# An exposed strand on a ribonuclease P protein

A glycine, the residue with no side chain, sat where an exposed strand of our target ran into a pair of lysines. Beside that strand lay a helix rich in positive charge and a patch of hydrophobic residues. The target was the protein component of ribonuclease P from an unclassified gammaproteobacterium, and the binder was a minibinder of 74 residues.

Target sequence: MRSSAEFDSVFKTPSEKVHSTSFLVLAKHLSGTPGTLGLVVGKKNIPKAVARNRFKRIVRESFRHLKTRNIDYVVLAKRPPKTETKKTLRRALDDAFLKIAAAGAPDDQ

Starting binder: SEEFELGNFTVRTDFDDNGNPVLTFYQEEDKPVFVIAVNKNYSFSIEGDDIVIYQDGEEFYRFAADDEFDVEVD

Computed backbone of the complex, before any changes:
Amino acid sequence: MRSSAEFDSVFKTPSEKVHSTSFLVLAKHLSGTPGTLGLVVGKKNIPKAVARNRFKRIVRESFRHLKTRNIDYVVLAKRPPKTETKKTLRRALDDAFLKIAAAGAPDDQ
Amino acid sequence: SEEFELGNFTVRTDFDDNGNPVLTFYQEEDKPVFVIAVNKNYSFSIEGDDIVIYQDGEEFYRFAADDEFDVEVD
């Protein structure tokens, strides 16, 4: 996070929210500035450090592959279901990020 | 702003420009973990070892009352 003010702004005034069984994504559309990614992972939601690092890596890979411009994202990890795999998590993240990018299009533009 | 304890967190309540509550969660060292903007229909529940935040009657977020968080940027 470039500053705590930017981090707080995504939380306080998100333009989009997407829920999944294993994460919550908050997003804010920006003007003129490339967006950043914040990650929030509770250690009791994902107890093993290896699993936490894997979650963070998958989120970063999904974010990096988007044509996302001028959107700040914060991804909060939830307790994952036992049926979650790397593939199902990645697909859900891709879908969430794309939904947010599409939802940010202005009505008049 | 008002502060109160909830599990191992200190919660500070502020308001946005529209009068909606904004909750900042701090760990024991007063370092912010996350901030949640909520609406008039929010509530907290303690369910077992978890703090659960509801909005409009639906679960919004859930975490252990004694959790610790990894917070990373970029």

Every structure and effect here came from computational prediction, and none was confirmed by experiment.

In the starting model, the binder's final strand paired with the target's backbone at Leu37, Leu39 and Val41, then passed the glycine, Gly42, on the way to Lys43 and Lys44. Each new design was made from the best so far, which I will call the working design, and compared with it.

## The lysine loop and the sheet contacts

We began with binder aspartate 66 to glutamate. The aspartate formed a salt bridge with the target's Lys44. The predicted effect was neutral, and the working design stayed as it was. Glutamate only grazed the lysine, which suggested that this bridge contributed little.

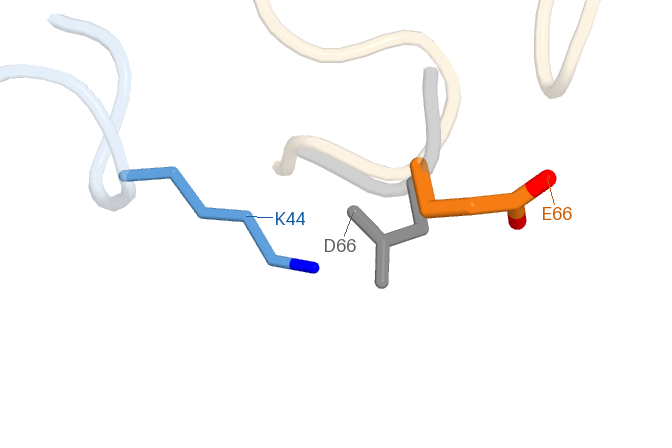
Aspartate 66 to glutamate beside target Lys44, with the old side chain gray, the new one orange and target residues blue. These views use one predicted model apiece and draw its polar contacts as dashes; the text counts only contacts that most of the models share.

Next came glutamine 55 to arginine, at a binder strand position with no steady target contact. This design outperformed its parent in silico by a wide margin and became the working design. Arginine rested against the target's Lys17, a like charge, so that contact hardly explained the gain. Changes elsewhere may have mattered more: binder Pro32 and Val35 reached target Phe7 and Asp8, while a salt bridge to target Arg79 disappeared.

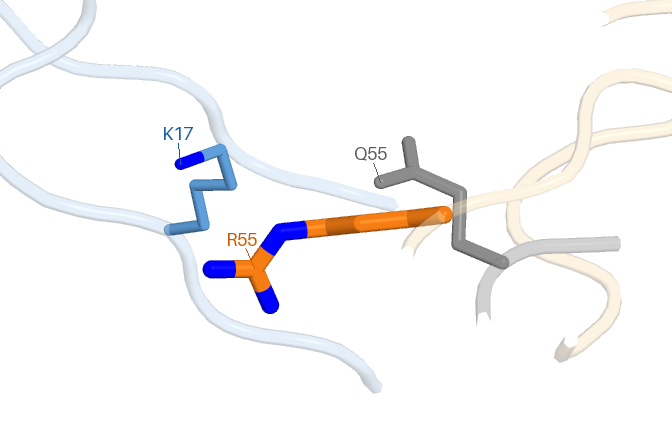
Glutamine 55 to arginine, with target Lys17.

Then we had arginine 55 to lysine, replacing the side chain that leaned on the target's Lys17. The calculation had no real preference, and arginine stayed. Lysine made only glancing contact with Lys17, so a long, positive side chain may have counted for more than that particular contact.

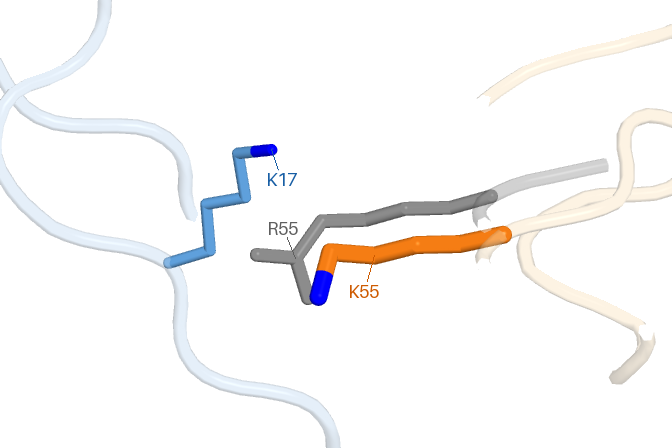
Arginine 55 to lysine, with target Lys17.

## The paired strand and the basic helix

The next replacement was glutamate 72 to arginine. The binder's glutamate paired its backbone with target Leu39 and made salt bridges with Lys56 and Arg60 on the helix. The design was predicted to bind far worse and was dropped. Backbone pairing survived, but arginine now sat close to both positive residues, probably turning attraction into repulsion.

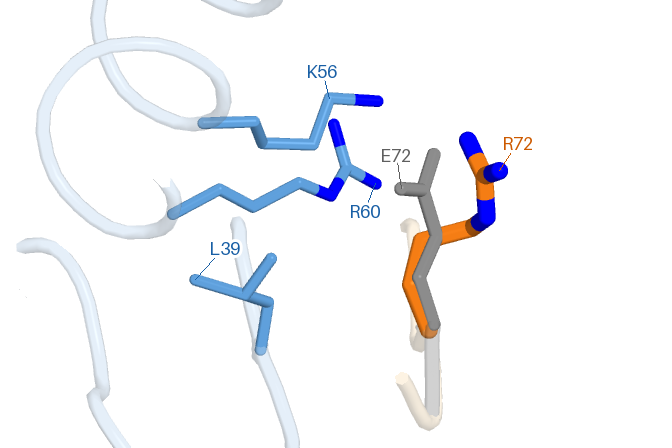
Glutamate 72 to arginine, with target Leu39, Lys56 and Arg60.

One design combined glutamate 68 to aspartate, phenylalanine 69 to valine, glutamate 72 to glycine and aspartate 74 to arginine. The original acids bridged to the target's Lys43, Lys56 and Arg60, and the phenylalanine covered its Val40, Val41 and Gly42. The calculation strongly disfavored the combination, and we left it behind. No reliable placement of the binder emerged. Losing acids and a ring together was a plausible cause, but no single replacement could be blamed.

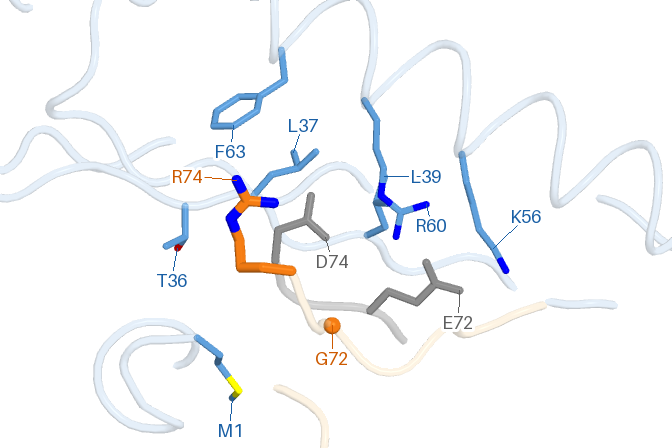
Glutamate 72 to glycine and aspartate 74 to arginine, laid onto the earlier pose near target Leu37, Leu39, Lys56 and Arg60.

We moved to valine 71 to phenylalanine, where the binder's valine just brushed target Leu39. The predicted effect was strongly negative, so valine remained. The ring did reach the target's Phe7 and Val40, and those added contacts did not explain the loss. Perhaps its bulk interfered with the seating of the strand.

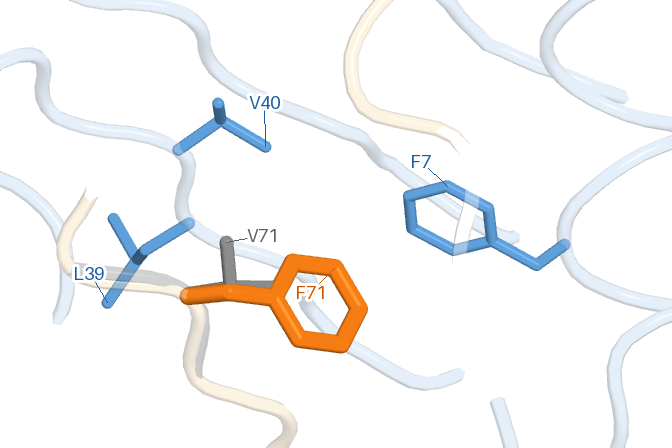
Valine 71 to phenylalanine, with target Phe7, Leu39 and Val40.

Another design brought together valine 22 to isoleucine, arginine 55 to histidine, phenylalanine 60 to lysine and glutamate 72 to threonine. On the target, the valine touched Lys12, the arginine Lys17, and the phenylalanine Lys17, His19, Leu24 and Leu26; the glutamate bridged to Lys56 and Arg60. This was expected to be a weaker binder and was set aside. Isoleucine kept its contact, but histidine had no steady partner, lysine left both leucines uncovered, and threonine retained only backbone pairing. Any of those losses could have contributed.

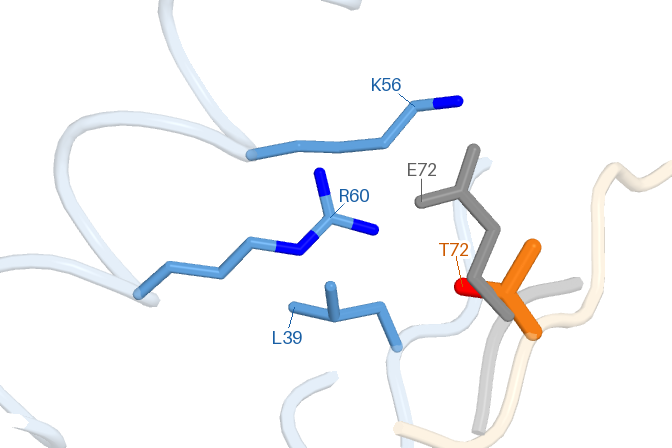
Glutamate 72 to threonine, with target Leu39, Lys56 and Arg60.

## The hydrophobic face and the strand's flanks

With valine 35 to isoleucine, we turned to a binder residue lying against the target's Asp8, Phe11 and Lys12. The calculation favored it, and it became the working design. Isoleucine touched the same residues, so the contacts offered no clear explanation. Its extra carbon may have filled the space more snugly.

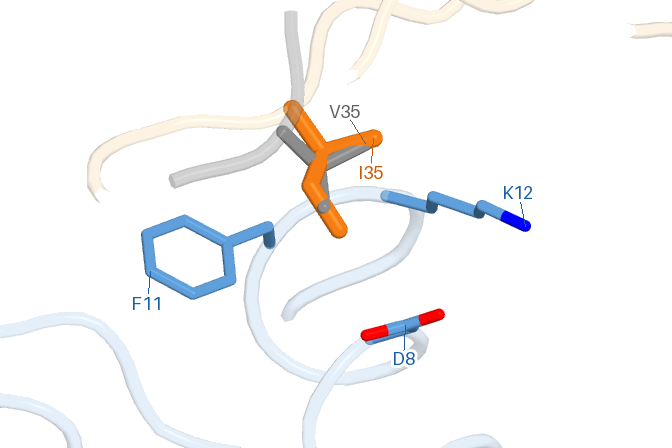
Valine 35 to isoleucine, with target Asp8, Phe11 and Lys12.

Then came phenylalanine 69 to leucine, at the ring spanning the target's Val40, Val41 and Gly42. This design underperformed badly in silico, and phenylalanine stayed. Leucine reached only Val40. Glycine leaves the backbone exposed, and a broad, flat ring probably covered that surface better than a branched chain could.

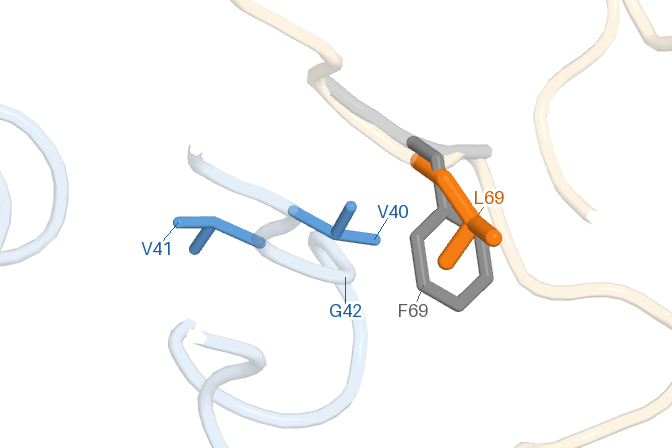
Phenylalanine 69 to leucine, with target Val40, Val41 and Gly42.

At the binder's tip, the replacement was aspartate 74 to arginine. The aspartate paired its backbone with target Leu37 and formed a salt bridge with Arg60. The design was predicted to bind worse and was not kept. Arginine preserved the pairing and touched target Thr36, but gave up Arg60. A positive side chain seemed poorly suited to this basic neighborhood.

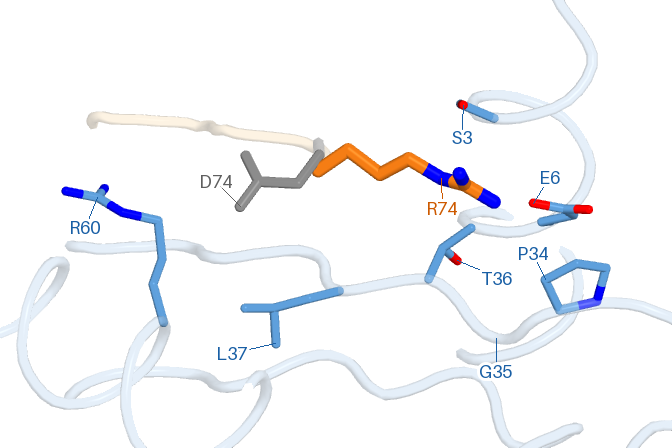
Aspartate 74 to arginine, with target Thr36, Leu37 and Arg60.

We returned to the middle of the strand with valine 71 to isoleucine. By now the valine rested on the target's Val40. The calculation came out heavily against the replacement, and valine was retained. Isoleucine touched target Phe7 instead, while binder Pro32 lost its own contact with that ring. Both larger residues tried here had fared poorly, suggesting a tight limit on size.

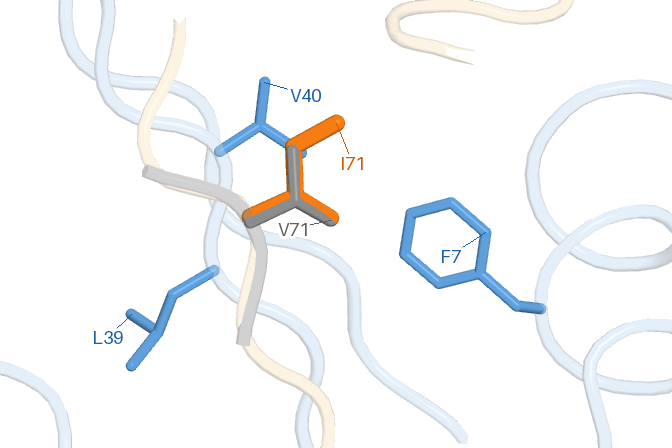
Valine 71 to isoleucine, with target Phe7, Leu39 and Val40.

Next was glutamate 68 to proline. This binder loop residue held the target's Lys43 through both a backbone hydrogen bond and a salt bridge. The result was expected to be a much weaker binder, and we discarded it. The prediction could not place it with confidence. Proline has neither a charge nor an amide hydrogen, and it restricts the backbone, so it may have disrupted both interactions.

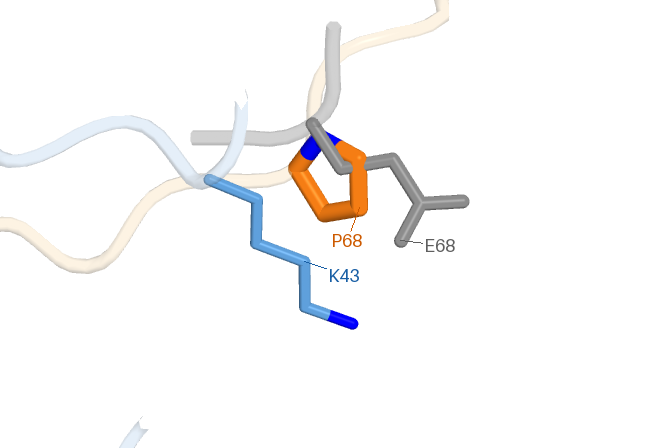
Glutamate 68 to proline, with target Lys43.

Two binder rings changed together in phenylalanine 34 to tryptophan and phenylalanine 69 to histidine. The first touched target Phe11 and Leu76, and the second lay across Val40 through Gly42. The predicted effect was large and negative, leaving the working design unchanged. The binder shifted: tryptophan met target Val40 and Val74, and histidine kept Val40 and Gly42 but lost Val41. Greater bulk at one position or greater polarity at the other could have been responsible.

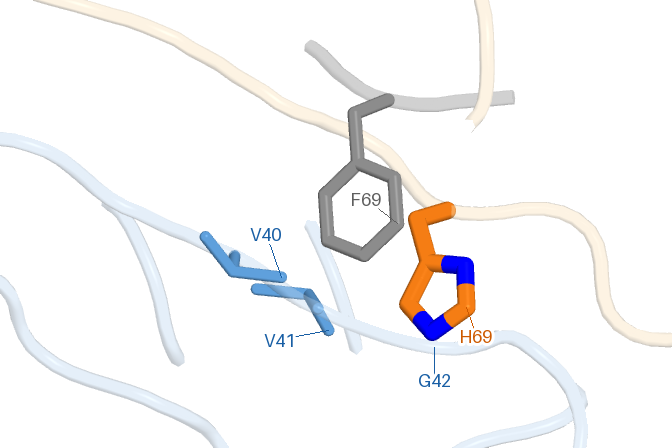
Phenylalanine 69 to histidine, with the old binder laid onto the new pose beside target Val40, Val41 and Gly42.

The following design paired isoleucine 35 to valine with glutamate 72 to aspartate. The isoleucine contacted the target's Asp8, Phe11 and Lys12, while the glutamate paired with Leu39 and bridged to Lys56 and Arg60. It outperformed the working design in silico and took its place. Aspartate kept both bridges and packed against Leu39, and binder Val35 and Ala37 made backbone hydrogen bonds with target Phe11.

Notice that restoring valine left aspartate as the only difference from the design that had introduced Arg55. That pointed to the shorter acid as helpful in this setting, perhaps because it delivered the same charge with a closer fit.

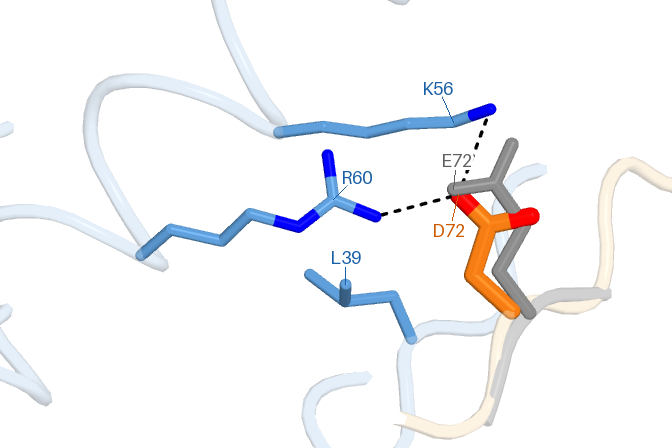
Glutamate 72 to aspartate, with target Leu39, Lys56 and Arg60.

## The strand and its surrounding loops

We then combined alanine 37 to asparagine, tyrosine 42 to glutamine, phenylalanine 60 to arginine and aspartate 72 to phenylalanine. The binder's alanine and tyrosine contacted target Phe11 and Lys12, its phenylalanine covered the patch around Leu24 and Leu26, and its aspartate bridged to Lys56 and Arg60. This design was predicted to bind much worse and went no further. It had no dependable bound arrangement to inspect. Putting a charge on a hydrophobic patch and a ring between charges may both have hurt.

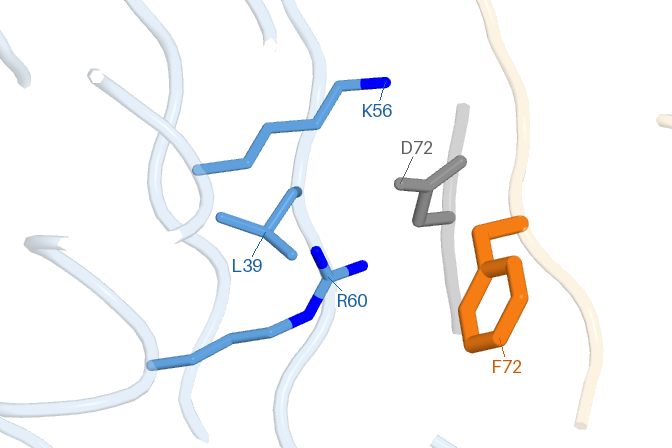
Aspartate 72 to phenylalanine, laid onto the earlier pose with target Leu39, Lys56 and Arg60.

Another set comprised proline 32 to arginine, aspartate 67 to phenylalanine, glutamate 68 to arginine and phenylalanine 69 to leucine. The proline touched target Ser4, the acids gripped the Lys43 and Lys44 loop, and the ring covered Val40 through Gly42. The calculation sharply disfavored this design, so it was dropped. Again the binder's position was uncertain. Leucine had already been costly alone, and removing acids beside the lysines probably added to the trouble.

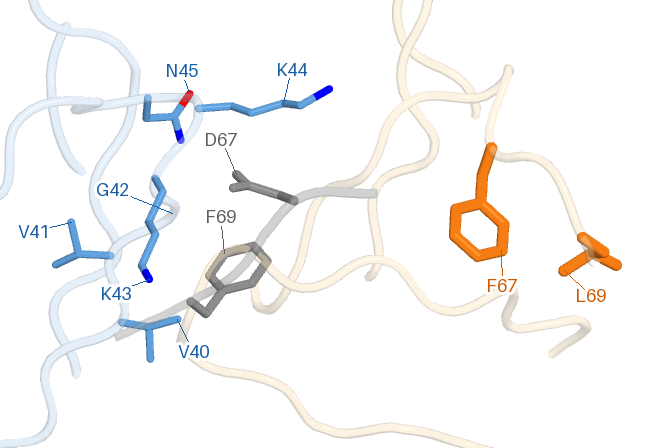
Phenylalanine 69 to leucine and aspartate 67 to phenylalanine, laid onto the earlier pose along target Val40 through Asn45.

Next came tyrosine 42 to asparagine, aspartate 70 to glutamate, aspartate 72 to glutamate and aspartate 74 to methionine. The tyrosine touched target Phe11, Lys12 and Thr13. The aspartates paired with the target strand and bridged, in order, to Arg52 and Lys56, to Lys56 and Arg60, and to Arg60. This was expected to be a stronger binder, and it became the working design.

Asparagine made no lasting contact. Binder Glu70 kept its bridges and added packing against target Lys43 and Arg52, Glu72 bridged only to Arg60, and Met74 lay against Leu37 and Arg60. Longer side chains may have added useful packing while preserving enough charge, although the credit could not be divided.

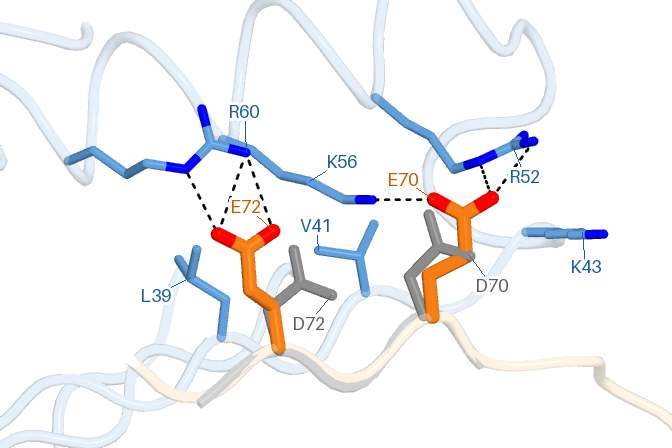
Aspartate 70 to glutamate and aspartate 72 to glutamate, with target Leu39, Val41, Lys43, Arg52, Lys56 and Arg60.

We also examined valine 35 to alanine, arginine 55 to glutamate, aspartate 66 to asparagine and methionine 74 to histidine together. On the target, the valine touched Asp8, Phe11 and Lys12, the arginine hydrogen-bonded to the Phe11 backbone, the aspartate bridged to Lys44, and the methionine packed against Leu37 and Arg60. The design underperformed severely in silico and was not adopted. Alanine lost Asp8, histidine lost its packing on Leu37, and asparagine touched Lys44 without a salt bridge. Glutamate gained a bridge to Lys17, but that apparently could not offset the combined losses.

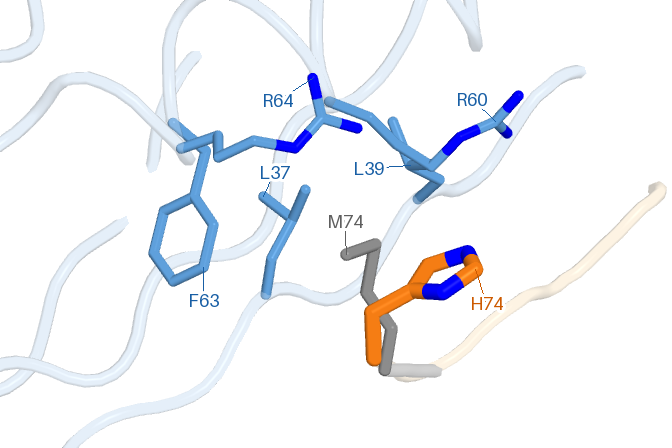
Methionine 74 to histidine, with target Leu37, Leu39, Arg60, Phe63 and Arg64.

Back in the binder's loop, we had aspartate 67 to threonine. The aspartate touched target Gly42 and Lys44 and hydrogen-bonded to the backbone of Lys43 and Lys44. The predicted effect was strongly negative, and aspartate stayed. Threonine kept the hydrogen bonds but lost Gly42. A neutral hydroxyl probably suited this positive loop less well than a carboxylate.

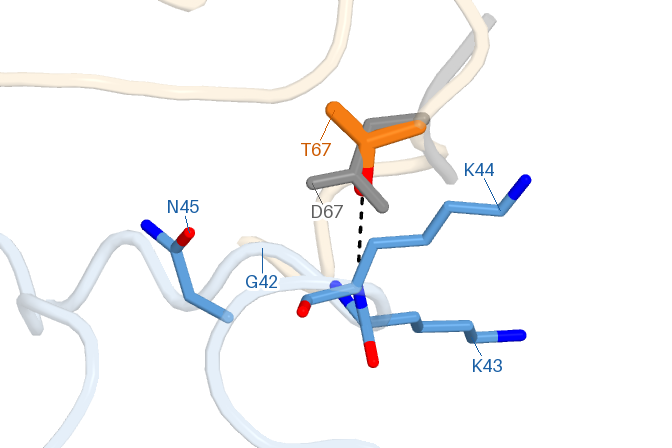
Aspartate 67 to threonine, with target Gly42, Lys43, Lys44 and Asn45.

## The whole interface

The best design overall carried glutamine 55 to arginine, tyrosine 42 to asparagine, aspartate 70 to glutamate and aspartate 74 to methionine. It was predicted to bind far better than the starting binder, with a confidently modelled interface.

Final binder: SEEFELGNFTVRTDFDDNGNPVLTFYQEEDKPVFVIAVNKNNSFSIEGDDIVIYRDGEEFYRFAADDEFEVEVM

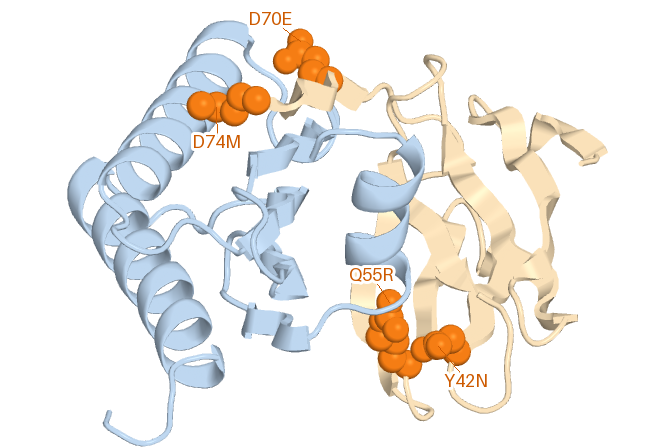
The final complex, with the target pale blue, the binder pale orange and side chains that differ from the start as orange spheres.

So what did this target want? The predictions favored a binder strand paired with its Leu37, Leu39 and Val41, presenting acids at binder positions 70 and 72 toward target Arg52, Lys56 and Arg60. At the lysine loop they favored binder Asp67 and Glu68, followed by Phe69 lying across target Val40 through Gly42. Position 71 did best as a small valine, and the tip at 74 accommodated aspartate or, alongside other replacements, methionine.

Away from that strand, the favored designs had valine or isoleucine at binder position 35 and arginine or lysine at 55. They also retained binder Phe34, Phe60 and Tyr61 against the hydrophobic surface formed by target Phe11, Leu24, Leu26 and Leu76, though those rings were never tested singly. The calculations argued against positive charge at binder positions 72 and 74, extra bulk at 71, proline at 68, and giving up either the carboxylate at 67 or the phenyl ring at 69.